# A minibinder against a Chitinophaga DUF4240 domain-containing protein

Target, the DUF4240 domain-containing protein from Chitinophaga: MNATRFWEIIETAWTTDRDLFNLRETALTTNDPTLIRQLGNIVSDQIASHIRKQLLYMDERELTRFNHVMEEKLFHIDREEIHERVNGSDEGFLHRRCFIVGMGERYYDMIDDNPAAATMNVSAGDIGFIGYSVYEEKFGEEFERYCLHCIESGSNSRGW

Starting minibinder: SRKARNAEKQARRKEKQVASMERLIAKLQKAAEKVVAKGKGGGALEEIDEVKEQGEEMVNGSQDEKAEFIAFLLELLEDLEDLLQ

This is the structural model for those sequences.
Amino acid sequence: MNATRFWEIIETAWTTDRDLFNLRETALTTNDPTLIRQLGNIVSDQIASHIRKQLLYMDERELTRFNHVMEEKLFHIDREEIHERVNGSDEGFLHRRCFIVGMGERYYDMIDDNPAAATMNVSAGDIGFIGYSVYEEKFGEEFERYCLHCIESGSNSRGW
Amino acid sequence: SRKARNAEKQARRKEKQVASMERLIAKLQKAAEKVVAKGKGGGALEEIDEVKEQGEEMVNGSQDEKAEFIAFLLELLEDLEDLLQ
């Protein structure tokens, strides 16, 4: 598992449903806050479910690597300039970062490069925890988080 | 203040990183013992002894240095687990 494969898993979740894919493409092209907010629930419910279905087929090593990439992606956008645009408490900001990851690589890179493009108050907190839930379901024990990248808001010293 | 709260989170991350290094090294020790017991890993326990010394030095490392060391420990654990399969 690497970042390319990680993003392929998320992209596959979107391409599973043509209407969802097309809605996201319109939202990304226009960056319309109304469309972006509409996608919050879709990411939380449908995209999260489609990601989960793919993770259920992974062995322990691949799922562990997926979780580490997810943690890295959340850690990387744990930055003050992004927080100023999306808002939130410590827990809320984590859930808003989860939305940014769940939207896929194009949106993630857009916000990473230009925090001002972010839409305030859009959350999809389940995205960041799918891999932990699947790990416990498949292997019968809690995923060990060795703090390679801490996902808690404010943990990334280079971002605050 | 926000700066004080963020500094507290940074301190907690450092503590969690140190605890993670300790747990991984303990797992590496156990895995190396199993590998040697199966006759497959000549030198594995000596390598873990070197890793323990590196871990003691890393307690004072930066967050980035600790993260790189944890990634190395995870790769080494995978290598030992492969020998046990």

All structures and binding outcomes here were predicted by computation, and none was measured.

## Helices 1 and 3 against D90 and the target's C-terminal loop

The first candidate carried R5T in the binder's helix 1, where the arginine formed a salt bridge with target D90. Predicted binding was weaker, so the starting design remained the baseline. Threonine only grazed D90, and a short, neutral side chain probably could not make up for the lost charge pair.

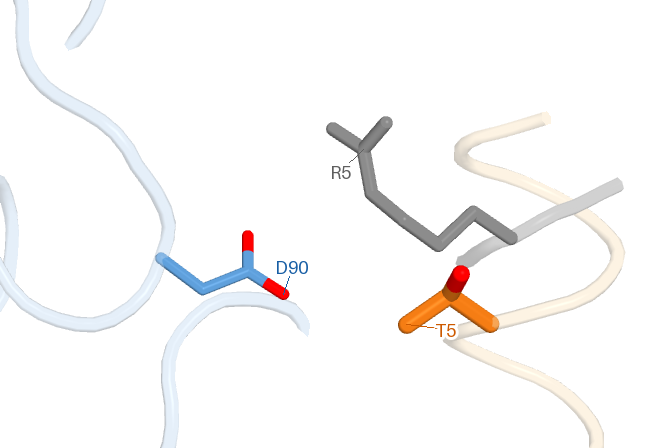
R5T beside target D90, with the old side chain in gray, the new one in orange and the target in blue. Only one of the repeated predictions is pictured each time, with dashes for its possible hydrogen bonds; some don't hold up in repeat predictions, and the text doesn't count them.

In helix 3, I70R replaced an isoleucine that rested against target L148. The substitution was computed to be highly unfavorable, and the binder could no longer be placed reliably. A long, charged side chain was probably a poor partner for the leucine's nonpolar surface.

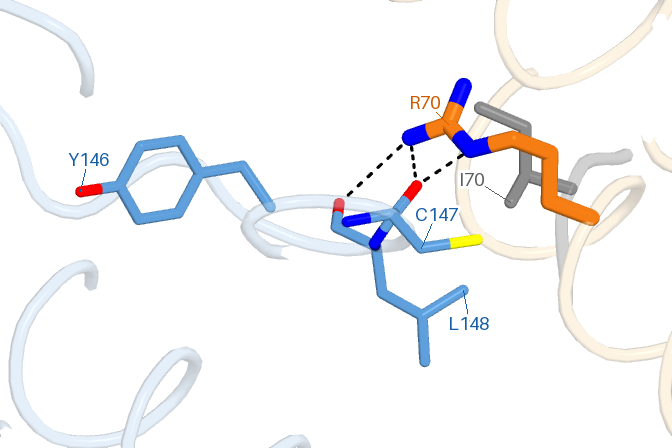
I70R with target Y146, C147 and L148.

Binder K9 paired with target D90, hydrogen-bonded to the backbone of S153 and lay against G154. Shortening it with K9S was predicted to impair binding severely. No dependable model of the complex emerged, but serine presumably lacked both the reach and the charge to link D90 with the loop.

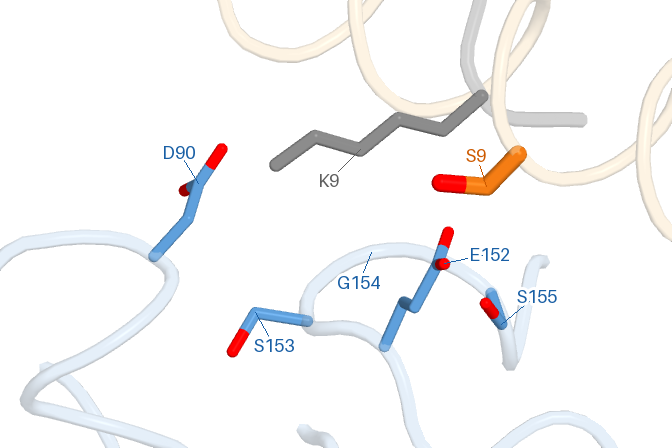
K9S with target D90 and the loop from E152 to S155.

The next candidate, N6E, changed a helix 1 asparagine that leaned on target W160. It was far inferior by the score. Its binding mode was left uncertain, so a cost for placing negative charge against the tryptophan ring was only a plausible explanation.

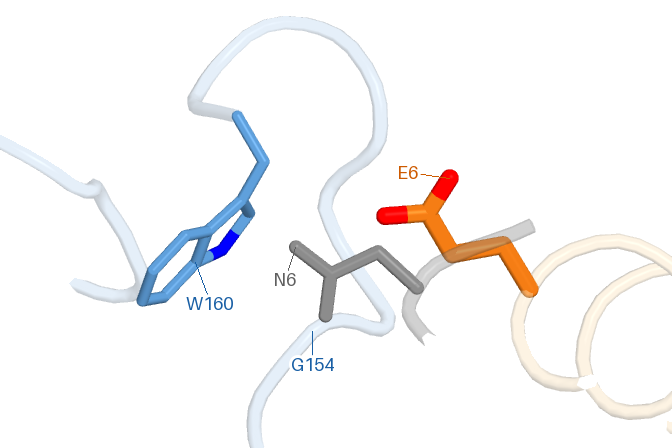
N6E with target G154 and W160.

R12M and L74A came together, altering an arginine paired with target E152 and a leucine touching target Y146. Predicted binding was much weaker, with no trustworthy arrangement of the two chains. Either the lost charge or the smaller nonpolar surface could have been responsible, and this candidate alone could not separate them.

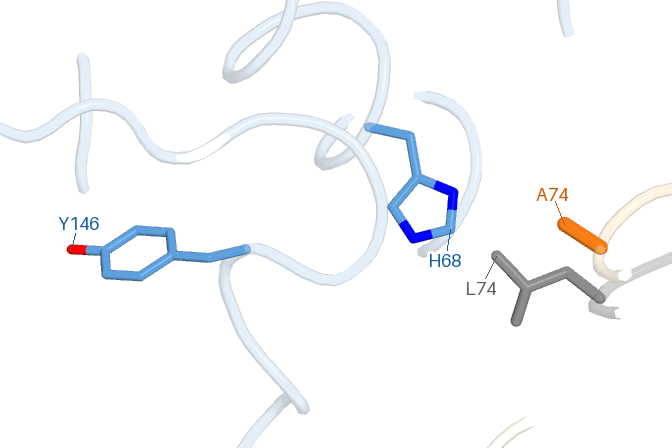
L74A with target H68 and Y146.

## The R61 and R65 patch and the binder's loops

Another pair combined Q17S, at a glutamine lying against target C147, with E78H, at a glutamate that touched target R61 and formed a salt bridge with R65. The combination was predicted to diminish binding. S17 held no lasting contact, while H78 stayed against R61 and traded the salt bridge for a hydrogen bond. Binder E75 picked up a salt bridge to R65, but binder S20 and L24 stopped packing against target Y146. Either substitution may have contributed.

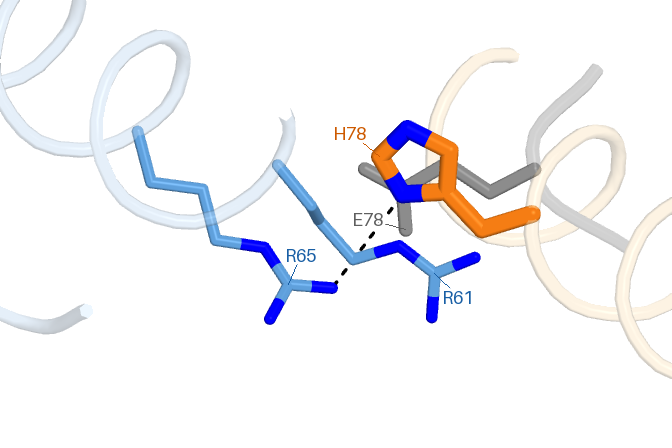
E78H with target R61 and R65.

G41N and S62D changed two binder loop residues, neither in sustained contact with the target. This candidate was superior by the score and became the baseline, carrying both substitutions forward. The new side chains made no steady contacts either. Nearby, however, binder Q63 gained a hydrogen bond to the backbone of target S157, and binder D64 settled against target R158, while some helix 1 packing was lost. An indirect effect on the start of helix 3 was possible, but the contacts did not establish the cause.

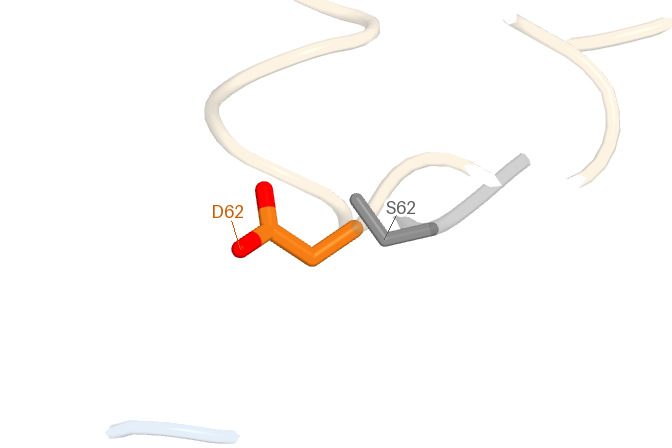
S62D in a binder loop, with no target residue close enough to be drawn.

## The middle of helix 1 against C147 and C150

In this baseline, binder R13 hydrogen-bonded to the backbone of target Y146 and L148 and lay against H149 and C150. R13Q was predicted to boost binding greatly, and it joined G41N and S62D in the baseline. The glutamine nestled against C150 and hydrogen-bonded to its backbone, while binder K16 and Q17 regained contact with target C147. A shorter, neutral amide probably let the helix sit more comfortably against the loop while still engaging its backbone.

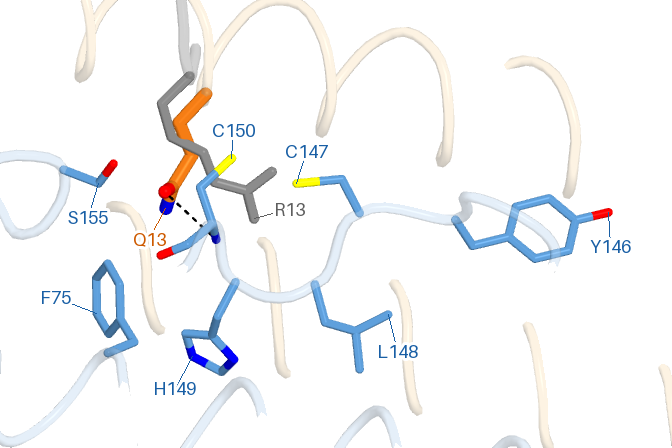
R13Q with target F75, S155 and the stretch from Y146 to C150.

One helical turn along, K16Q replaced the lysine that rested on target C147. It was computed to be strongly unfavorable and was not kept. Q16 still touched C147, but the hydrogen bonds shifted: binder Q13 lost its bond to the target C150 backbone, and binder S20 switched from the backbone of target C147 to that of Y146. That rearrangement, or the missing positive charge, may have accounted for the drop.

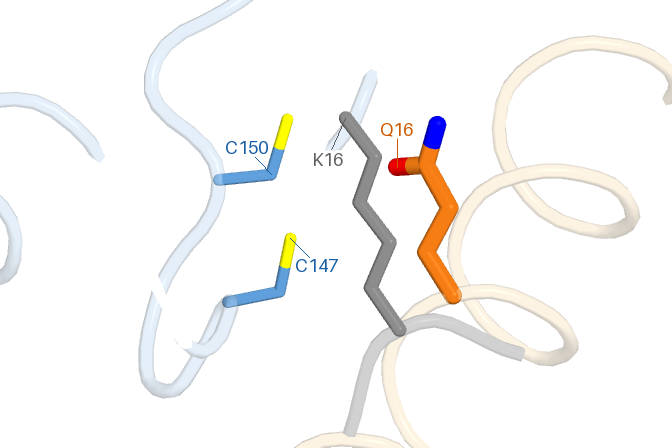
K16Q with target C147 and C150.

## The start of helix 3 against F75, L148 and H149

Binder Q63 touched target F75 and hydrogen-bonded to S155 and S157. With Q63A, predicted binding was essentially unchanged, and the baseline stayed as it was. Alanine kept the F75 contact without the hydrogen bonds, and binder Q13 gained a bond to the S155 backbone. That may have compensated, or the original bonds may have offered little advantage over bonds to water.

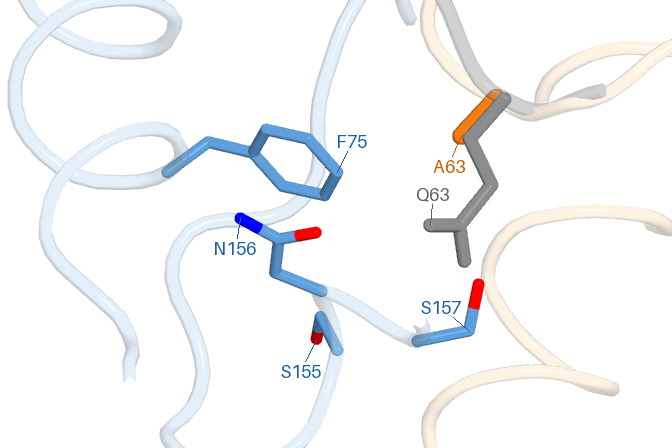
Q63A with target F75, S155, N156 and S157.

N6H was then paired with A67M. The asparagine lay against target G154 and W160, and the alanine against target L148 and H149. The candidate was far inferior by the score. H6 retained only W160, M67 reached additionally to target F75, and binder K9 lost its hold on target S153 and G154. Extra bulk at either position could have disturbed the fit of helix 1.

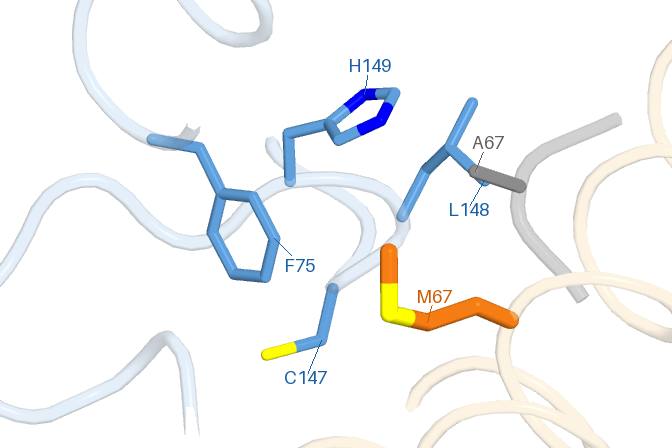
A67M with target F75, C147, L148 and H149.

A67F changed the same alanine, this time alongside D64T, at an aspartate that hydrogen-bonded to target H149 and formed a salt bridge with R158. Together they were predicted to diminish binding sharply. T64 made only a hydrogen bond to R158, F67 touched H149 but not L148, and binder Q13 lost its bond to target C150. The missing charge pair and crowding by the ring were both plausible causes.

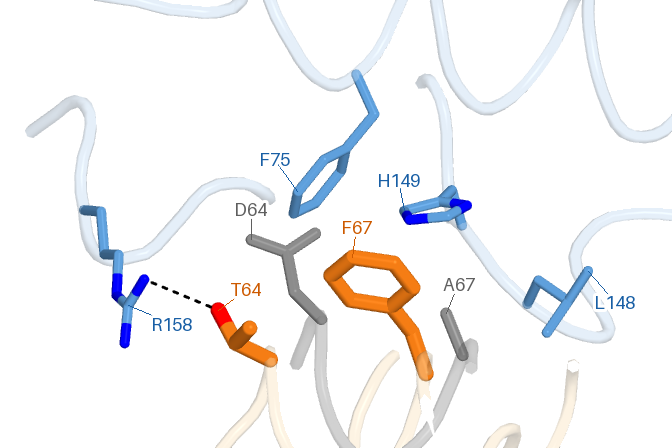
A67F and D64T with target F75, L148, H149 and R158.

A67R altered the alanine beside target L148 and H149 on its own. Predicted binding was weaker. Arginine kept both contacts, added hydrogen bonds to those residues and reached target F75, yet binder N6, K9 and Q10 each lost a contact along target S153 to S155. As with methionine and phenylalanine, a large residue here came with losses on helix 1, suggesting that a small one let both helices seat together.

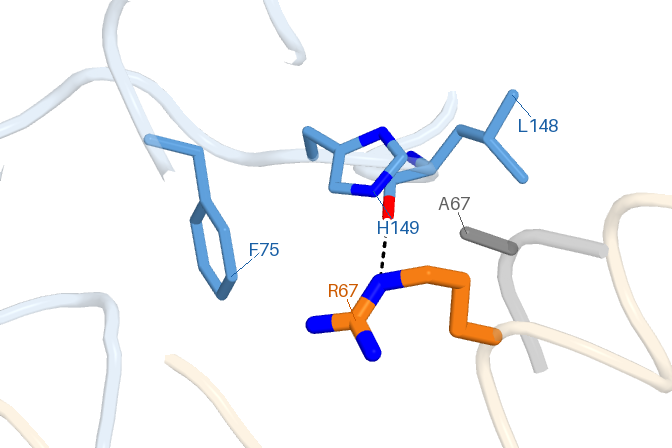
A67R with target F75, L148 and H149.

## Along the loop from E152 to Y146

R12N removed the binder arginine that paired with target E152. The substitution was computed to be about neutral and was not adopted. Asparagine made no persistent contact, so the salt bridge appeared dispensable, perhaps because it was exposed to water. This pointed toward L74A as the costlier half of the earlier pair, although both the baseline and the replacement at position 12 differed.

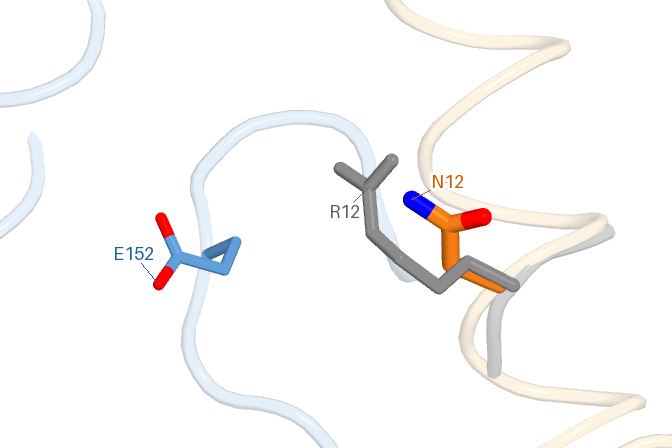
R12N with target E152.

L74I exchanged the binder leucine on target Y146 for its isomer. The candidate was level with the baseline by the score, and leucine was retained. Isoleucine still lay against the tyrosine, and binder E78 added a salt bridge to target R61. A nonpolar side chain of similar size was apparently sufficient.

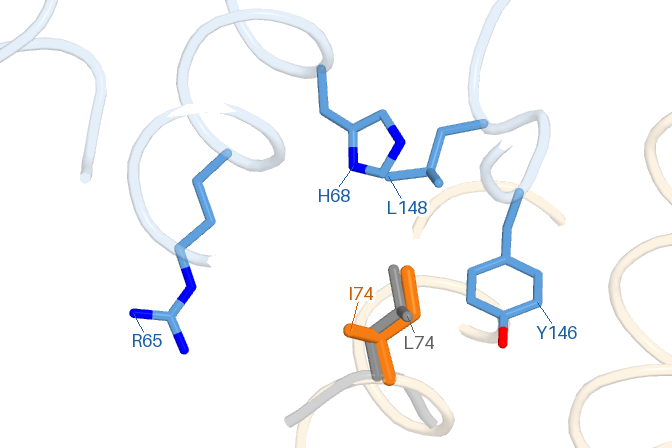
L74I with target R65, H68, Y146 and L148.

Q13R restored arginine in place of the glutamine bonded to target C150, while E78D shortened the glutamate that met target R61 and R65. The pair was predicted to impair binding greatly. R13 touched target F75, C147 and C150 but bonded to the backbone of L148, and binder Q17 and S20 lost their bonds to the loop's backbone. D78 formed salt bridges with both target arginines. The earlier R13Q result made the reversal the likelier cause, though E78D was never tested alone.

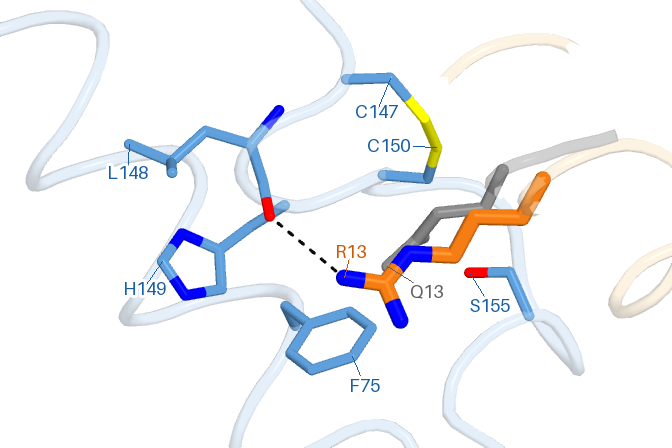
Q13R with target F75, S155 and the stretch from C147 to C150.

## The whole interface

The best design carried R13Q, G41N and S62D. Its predicted binding was far stronger than that of the starting design, and its interface was modelled with confidence.

Final sequence: SRKARNAEKQARQKEKQVASMERLIAKLQKAAEKVVAKGKNGGALEEIDEVKEQGEEMVNGDQDEKAEFIAFLLELLEDLEDLLQ

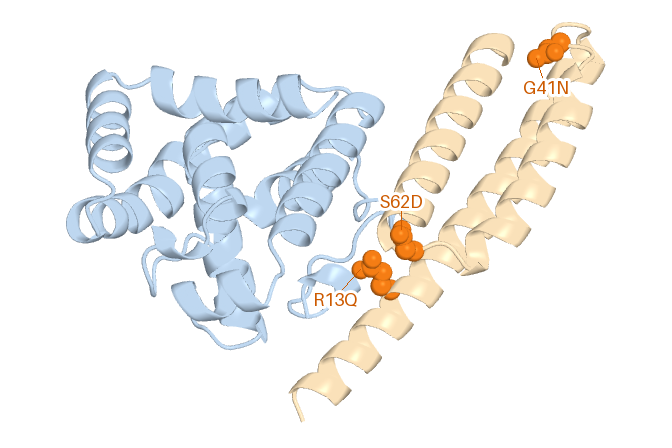
The final complex, with the target in pale blue, the binder in pale orange and the side chains that differ from the start as orange spheres.

The predictions favored a binder that held the target's C-terminal loop with helices 1 and 3, using polar side chains to engage its backbone. On helix 1, the clearest preference was glutamine over arginine at position 13, against target C150. They also favored keeping the long, positive R5 and K9 near target D90, K16 on target C147, and the neutral N6 against target W160.

On helix 3, the predictions favored nonpolar I70 against target L148, leucine or isoleucine at 74 against target Y146, and a small alanine at 67. Acidic residues at 64 and 78 complemented the target's arginines, although neither was changed alone, and the loop substitutions G41N and S62D were supported only as a pair. Binder positions 12 and 63 tolerated the loss of their polar contacts. The changes to avoid, by these predictions, were shortening and neutralizing 5, 9 or 16, placing an acid at 6 or an arginine at 70, and adding bulk at 67, even where it created new contacts.